# A nanobody at the helical face of a DUF3343 protein

A leucine at the end of a helix, just where the chain turned into a polar loop, was the landmark of this site on a DUF3343 domain-containing protein from Tissierellales.

Target sequence: MAGRKYYLTVIRSRNHAVKLHYVLDILDSNKFHLVSTPCEIQAGCSYSIKFYNLNDLSIIENEAKELSIEIFGTFSFERKEGKNIIKRIN

Starting nanobody sequence: QVQLQESGGGLVQAGGSLRLSCAASGRDFSNYIMGWFRQAPGKEREFVAAVNLGGDKTYYADSVKGRFTISRDNAKNTVFLQMNSLKPEDTAVYYCAGKDTLRGYRNPDRYAYWGKGTQVTVSS

This is the structural model for those sequences.
Amino acid sequence: MAGRKYYLTVIRSRNHAVKLHYVLDILDSNKFHLVSTPCEIQAGCSYSIKFYNLNDLSIIENEAKELSIEIFGTFSFERKEGKNIIKRIN
Amino acid sequence: QVQLQESGGGLVQAGGSLRLSCAASGRDFSNYIMGWFRQAPGKEREFVAAVNLGGDKTYYADSVKGRFTISRDNAKNTVFLQMNSLKPEDTAVYYCAGKDTLRGYRNPDRYAYWGKGTQVTVSS
């Protein structure tokens, strides 16, 4: 069974990721989740904003720009036939 | 880019109720914070209420708290303002507005999209 496709926007600074997520949670309590960045993308102690609709990326980008928070990149995740398929969106 | 059109204004007696609607057309309605502002003759446009993207967080001017309720229906691209216990000082043109970021949701200058307004008149 294919898992639900999702996206991760990676933010290298942990403090910035937490700050951005706080604002995003105020905007919508259900769309944006703070998660540890998978090692397949970047080893180390970074966080990502997980979300399920690519149309919501602009929300993340606009808030990050207003807060002067740098985004490393956004990646899609999809599990197909027992394998993780990871693609860079930006 | 969203186009906004208010409806539901009119004349009502003090103590009465009205429900304003704001129909949105264009793309990505669910990506905007939506607000209501009002402007009485000779006064500056003032903040009334705002609602976040998902509809679960709402904000009000002190003058309307407990009397007005903002809500949104993202499936129908519509924002509402339920106005109860209306007073003559609520008389104004009411505007629906949209913005794409959280900061400044009380500031009309930070809103990019505006409706044409609907008149609400509360008689004593």

That leucine, the target's Leu27, met all three of the nanobody's binding loops, CDR1, CDR2 and CDR3. Beside it lay Val23 and Ile26, and a neighbouring helix presented Ile59 among polar residues running from Asn55 to Glu66. Residues are numbered sequentially along each chain, not by an antibody scheme. All structures and effects described here were computed, not measured, with each effect resting on how a predicted interface was rated.

## The rim near the target's Asn55

The first step put phenylalanine in place of the binder's Asp28, a CDR1 residue that only grazed the target's Asn55. In essence, the swap pushed predicted binding neither up nor down. The ring did settle against Asn55, but covering a polar residue at the rim probably offered little. The starting sequence remained the working design.

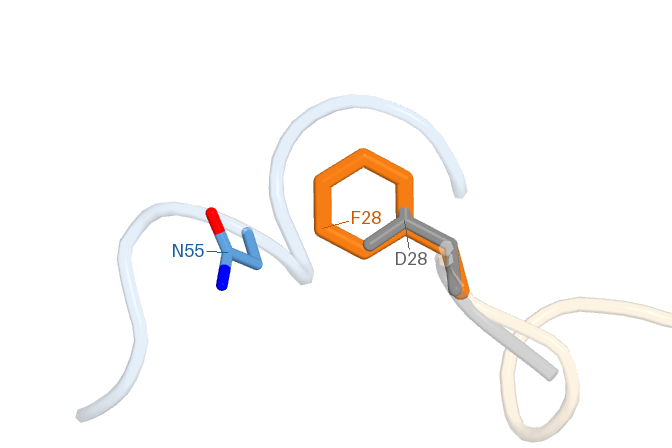
Phenylalanine in place of the binder's Asp28, near the target's Asn55, with the old side chain gray, the new one orange and the target blue. The close-ups each come from a single predicted structure, whose polar contacts are dashed; only those that persist from model to model count as bonds in the text.

## The helix end and the acidic flank

In CDR2, lysine in place of Leu53 was paired with isoleucine in place of Gly54. Leu53 had rested on the target's Leu27 and Ile59 and formed a backbone-to-backbone hydrogen bond with Leu27, while Gly54 had brushed the target's Leu27 and Asp28. When introduced into this binder, the pair severely impaired predicted binding. No reliable pose emerged. A charge between hydrophobic side chains may have been costly, though the swaps could not be judged separately. Neither was kept.

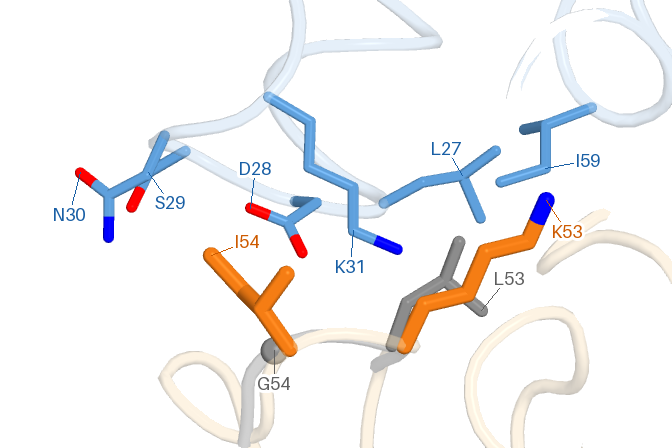
Lysine and isoleucine in place of Leu53 and Gly54, laid onto the earlier pose beside the target's Leu27 to Lys31 and Ile59.

Next came glutamine in place of Arg110, the CDR3 residue that formed a salt bridge with the target's Glu66. In the model, this swap appeared to impair binding greatly, and the complex could not be placed with confidence. Glutamine is shorter and neutral, so the lost charge pairing was the likely cause. Arginine stayed.

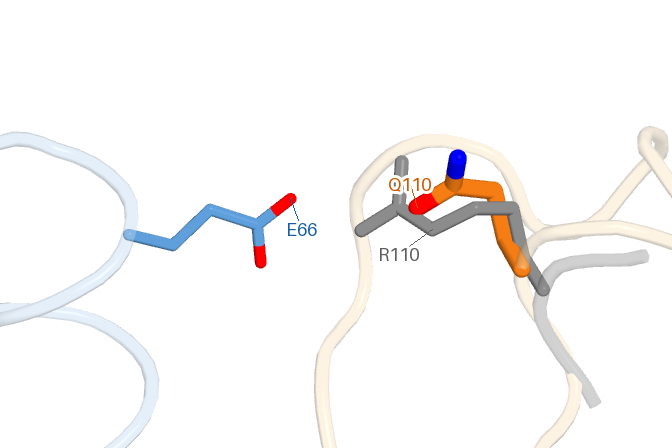
Glutamine in place of the binder's Arg110, with the target's Glu66.

Arginine in place of Gly54 added a long side chain where CDR2 had scarcely met the target's Leu27 and Asp28. This variant's predicted engagement with the target intensified. Arg54 made a backbone-to-backbone hydrogen bond with Leu27 and lay against the target's Asp28 and Asn30, although the binder's Asp56 lost its hydrogen bond to the target's Ser29. Wider coverage of the loop, with a positive charge near an aspartate, plausibly outweighed that loss. The variant became the working design.

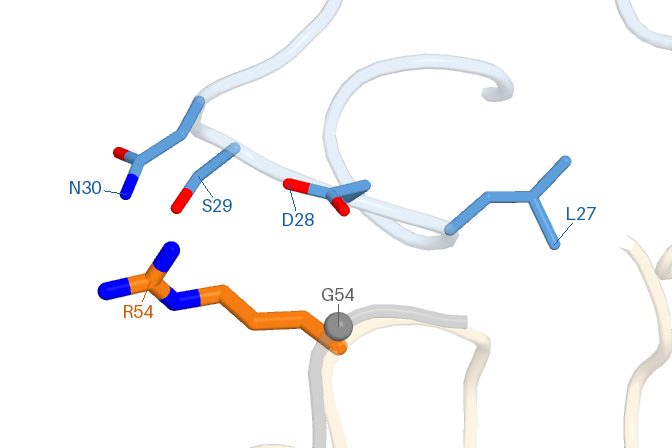
Arginine in place of the binder's Gly54, alongside the target's Leu27, Asp28, Ser29 and Asn30.

Histidine was then tried in place of the binder's Asn52, which hydrogen-bonded to the backbone of the target's Ile26 and Leu27 and leaned on Leu27. There was reason to expect much weaker binding, and no dependable pose was found. A helix end exposes backbone carbonyls that a compact amide can serve well, and the bulkier ring probably could not reproduce that geometry. Asparagine was retained.

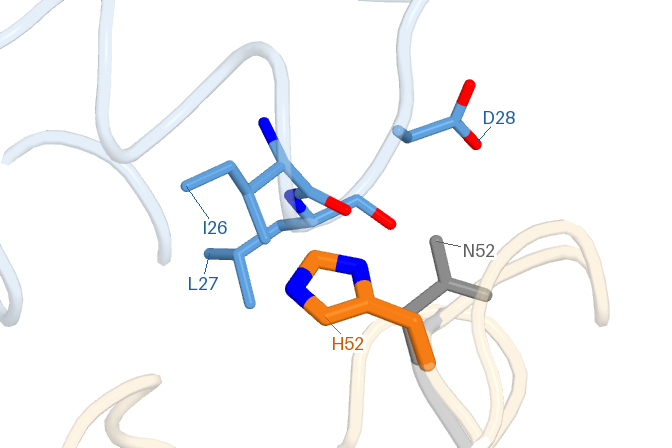
Histidine in place of Asn52, laid onto the earlier pose near the target's Ile26, Leu27 and Asp28.

## Along the helix bearing Ile59

One step combined glycine in place of Asn31 with alanine in place of Leu53. Asn31, in CDR1, had hydrogen-bonded to the backbone of the target's Asn55 and touched Ile59, which Leu53 also covered along with Leu27. For this pair, predicted binding got far worse, leaving the pose uncertain. Both swaps removed atoms that had been near Ile59, so either could have contributed, and both were dropped.

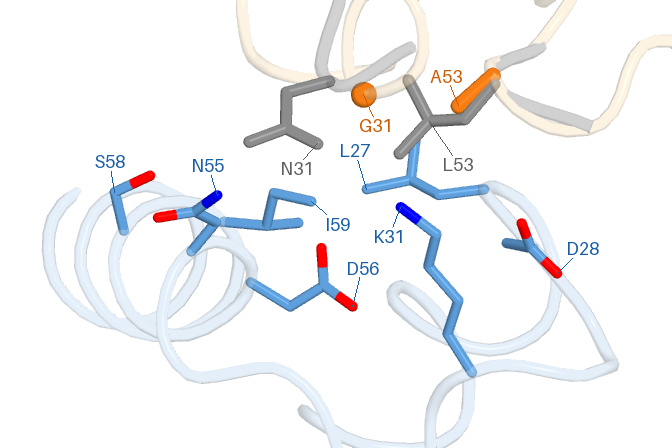
Glycine and alanine in place of Asn31 and Leu53, laid onto the earlier pose, with target residues including Leu27, Asn55 and Ile59.

Serine in place of Thr101 removed a methyl group from a CDR3 residue that sat against the target's Asn62 and Glu63. The swap pushed predicted binding downward. Ser101 touched Glu66 instead. Elsewhere, the binder's Asn31 gained a hydrogen bond to the target's Ser58, while the binder's Asp100 exchanged its hydrogen bond to Asn62 for simple packing. The branched side chain may have fitted the helix surface more fully, and threonine stayed in the working design.

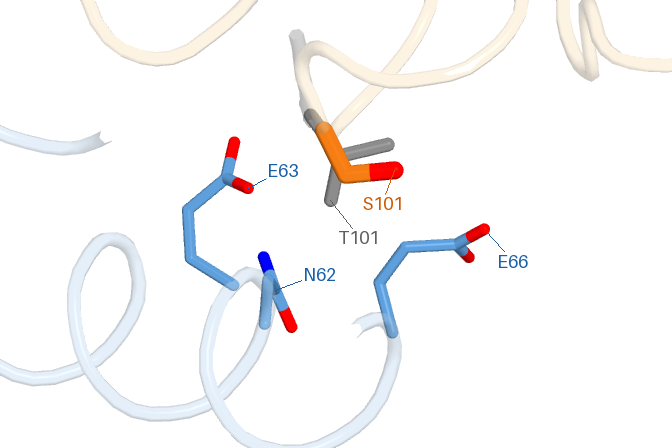
Serine in place of the binder's Thr101, facing the target's Asn62, Glu63 and Glu66.

Asparagine in place of Leu53 came together with lysine in place of Arg103. The leucine had spanned the target's Leu27 and Ile59, and the arginine, in CDR3, had lain against Glu66. Introduced together, the swaps sharply impaired modelled binding and gave no trustworthy pose. Lysine preserved the charge, whereas asparagine brought a polar amide to a greasy patch. That made position 53 the likelier cause, without clearing the other swap. Neither went forward.

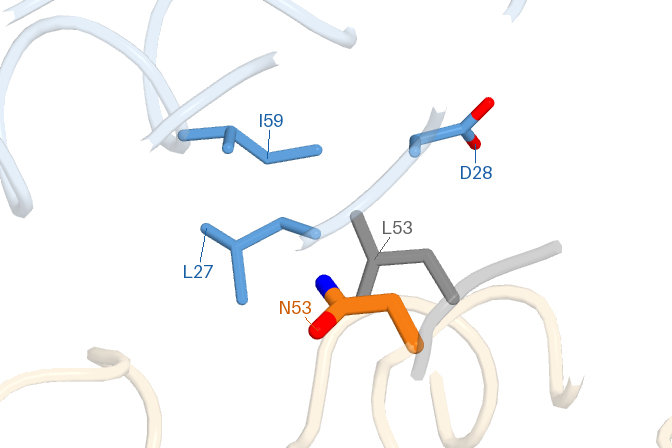
Asparagine in place of the binder's Leu53, with the target's Leu27, Asp28 and Ile59.

## The hydrophobic patch around Leu27

Valine in place of the binder's Leu53 shortened the side chain that reached the target's Leu27 and Ile59, while keeping it hydrophobic. The swap appeared to impair predicted binding drastically, with no convincing placement of the nanobody. Hydrophobicity alone seemed insufficient: valine branches close to the backbone and probably lacked the reach to cover both partners. Leucine stayed.

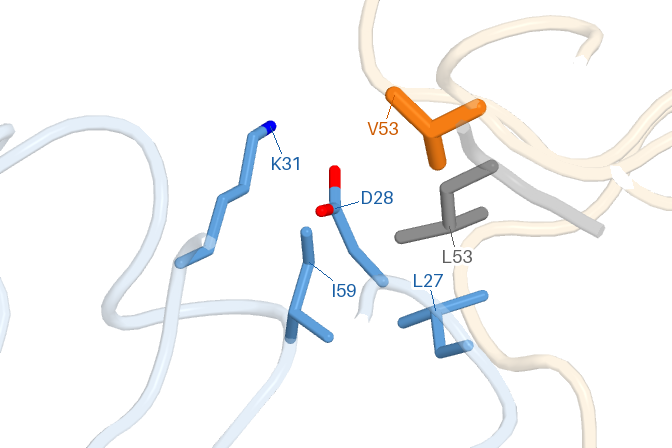
Valine in place of the binder's Leu53, near the target's Leu27, Asp28, Lys31 and Ile59.

Isoleucine in place of Leu102 changed only the branching of a CDR3 side chain. The leucine had nestled against the target's Val23, Ile26 and Leu27, with its backbone hydrogen-bonded to Glu63. The variant's computed engagement with the target faded steeply. Ile102 kept the hydrogen bond and touched Ile26 and Leu27, but lost Val23, and the binder's Arg103 shifted from the target's Glu66 to Leu67. Leucine's forked tip probably filled this recess better, and it was retained.

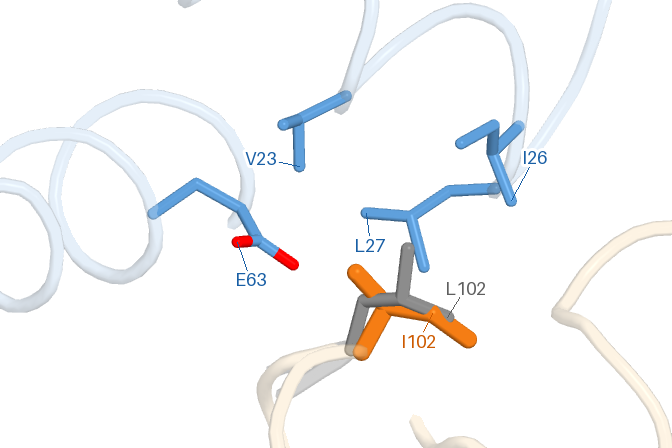
Isoleucine in place of the binder's Leu102, among the target's Val23, Ile26, Leu27 and Glu63.

Proline in place of the binder's Leu53 altered both the side chain touching the target's Leu27 and Ile59 and the backbone that bonded to Leu27. There was reason to expect far weaker binding, and the model offered no secure pose. Proline lacks leucine's reach, has no backbone NH and constrains a loop, any of which might have mattered. The working design was unchanged.

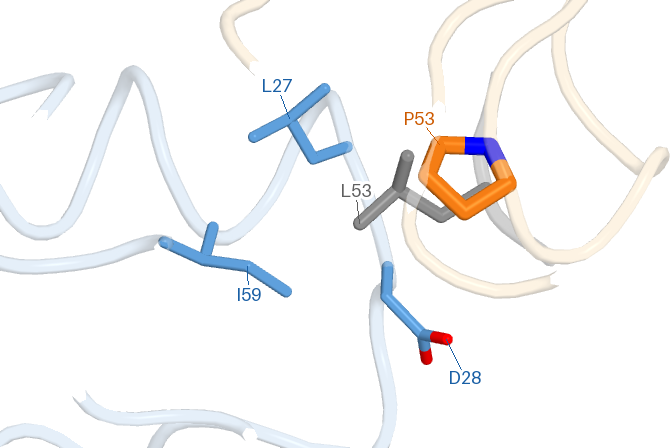
Proline in place of the binder's Leu53, with the target's Leu27, Asp28 and Ile59.

## From the target's Asn55 to Glu63

Glutamine in place of Asn31 was combined with valine in place of Thr101. The asparagine had bonded to the backbone of the target's Asn55 and rested on Ile59, and the threonine had met Asn62 and Glu63. With these swaps, predicted binding got better. Gln31 preserved the asparagine's contacts, and Val101 extended its packing to Glu66, although the binder's Asp100 lost its hydrogen bond to Asn62. Valine's branched shape may have suited the hydrocarbon stems of the target's side chains, but neither swap could be credited alone. Both entered the working design.

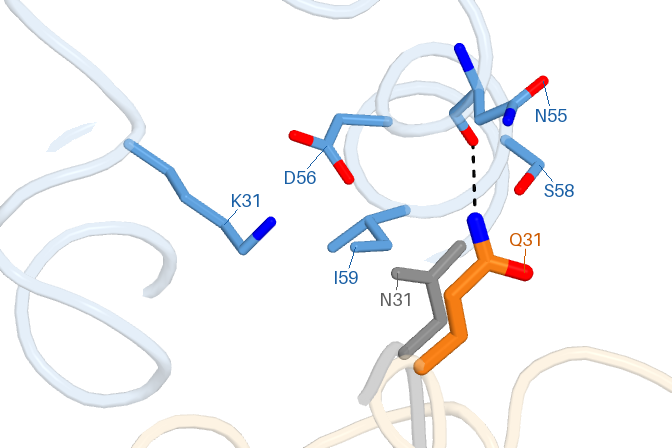
Glutamine in place of the binder's Asn31, near the target's Lys31, Asn55, Asp56, Ser58 and Ile59.

Histidine in place of Arg54 then accompanied threonine in place of Leu102. Arg54 had bonded to the backbone of the target's Leu27 and covered Asp28 and Asn30, while Leu102 had filled the recess by Val23, Ile26 and Leu27. Together, the swaps pushed predicted binding far downward, and no credible pose remained. The earlier isoleucine result suggested that a smaller, polar branched residue at 102 could suffice to explain this, leaving histidine's share unknown. Both were set aside.

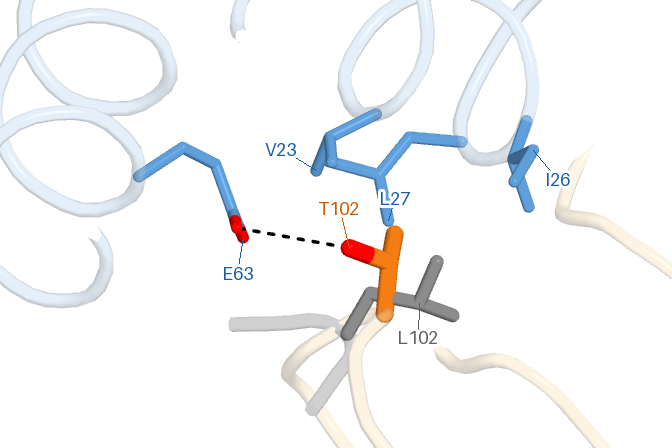
Threonine in place of the binder's Leu102, with the target's Val23, Ile26, Leu27 and Glu63.

Valine in place of the binder's Asp100 changed a CDR3 residue that by now only skimmed the target's Asn62 and Glu63. When introduced into this binder, it improved predicted binding. Val100 was just as peripheral, so the contacts did not explain the gain. Removing a negative charge near an acidic helix was one possible reason. The swap joined the working design.

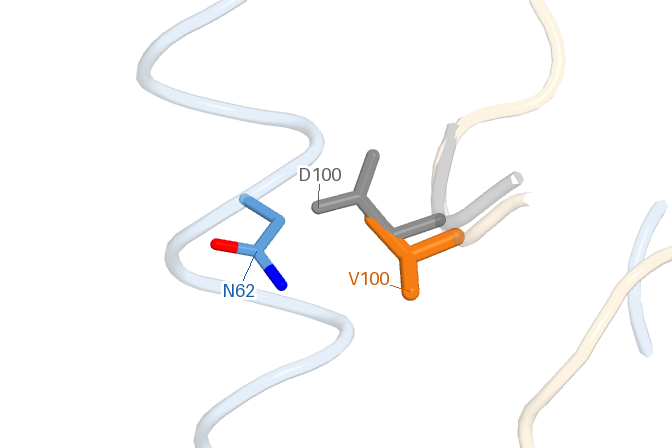
Valine in place of the binder's Asp100, beside the target's Asn62.

## Beside the target's Ile26 and Leu27

Isoleucine in place of Asn52 was paired with methionine in place of Lys57, both in CDR2. Asn52 had bonded to the backbone of the target's Ile26 and Leu27, and Lys57 had lain on Ile26. The pair appeared to impair modelled binding severely, and the nanobody's position became unreliable. Isoleucine's side chain cannot make hydrogen bonds, which fitted the idea that position 52 needed its amide, though methionine's effect was not isolated. Neither was adopted.

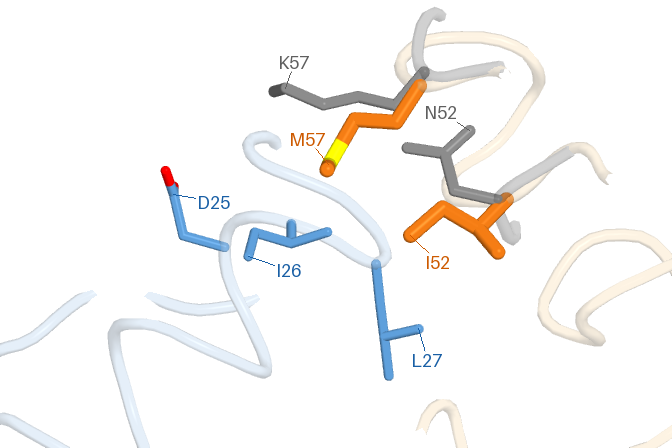
Isoleucine and methionine in place of Asn52 and Lys57, laid onto the earlier pose by the target's Asp25, Ile26 and Leu27.

Valine in place of Ile33 trimmed a carbon from a CDR1 residue that pressed on the target's Leu27. This variant's predicted engagement with the target faded. Val33 hardly reached Leu27, probably leaving it less snugly enclosed, so isoleucine was kept.

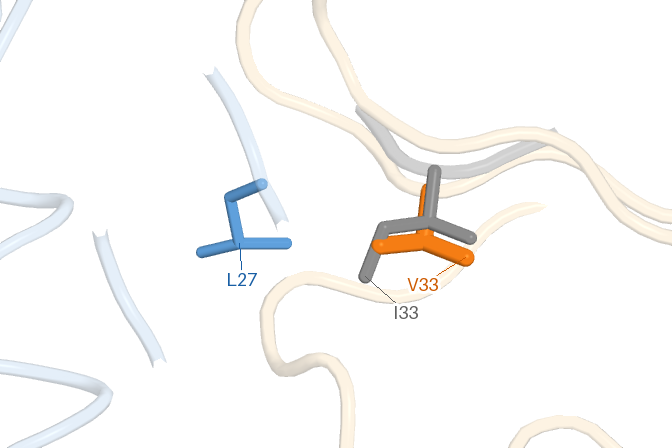
Valine in place of the binder's Ile33, next to the target's Leu27.

## The interface as a whole

The best design carried Gln31, Arg54, Val100 and Val101, and was predicted to bind far better than the starting nanobody. Its interface was modelled with confidence, and in it Gln31 also hydrogen-bonded to the target's Asp56.

Final nanobody sequence: QVQLQESGGGLVQAGGSLRLSCAASGRDFSQYIMGWFRQAPGKEREFVAAVNLRGDKTYYADSVKGRFTISRDNAKNTVFLQMNSLKPEDTAVYYCAGKVVLRGYRNPDRYAYWGKGTQVTVSS

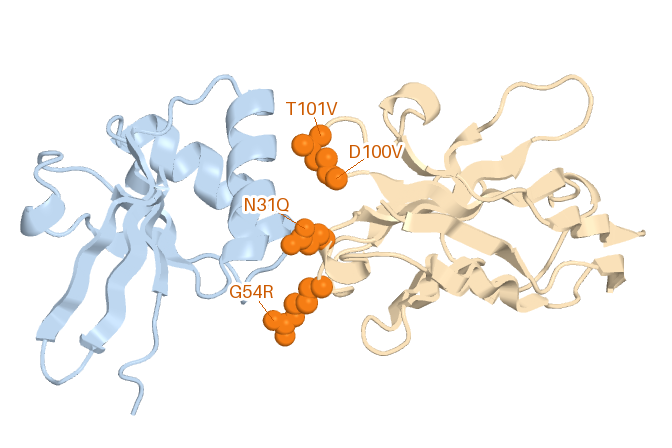
The whole final complex, with the target pale blue, the binder pale orange and the side chains that differ from the start as orange spheres.

The predictions favored close enclosure of the target's Leu27 by the binder's Ile33, Leu53 and Leu102, with Leu53 extending to Ile59 and Leu102 to Val23. They also favored precise polar partners: the binder's Asn52 for the backbone at the helix end, Arg54 along the adjoining loop and Arg110 opposite Glu66. Along the target's other helix, they preferred an uncharged valine at binder position 100 and, as a pair, glutamine at 31 with valine at 101.

The changes to avoid, by these predictions, were shortening or rebranching the hydrophobic side chains around Leu27, replacing the amide at 52, shrinking position 101 to serine and removing the charge at 110. Even a swap as mild as isoleucine for leucine was predicted to be costly at the centre, whereas the changes that were kept lay around the edges.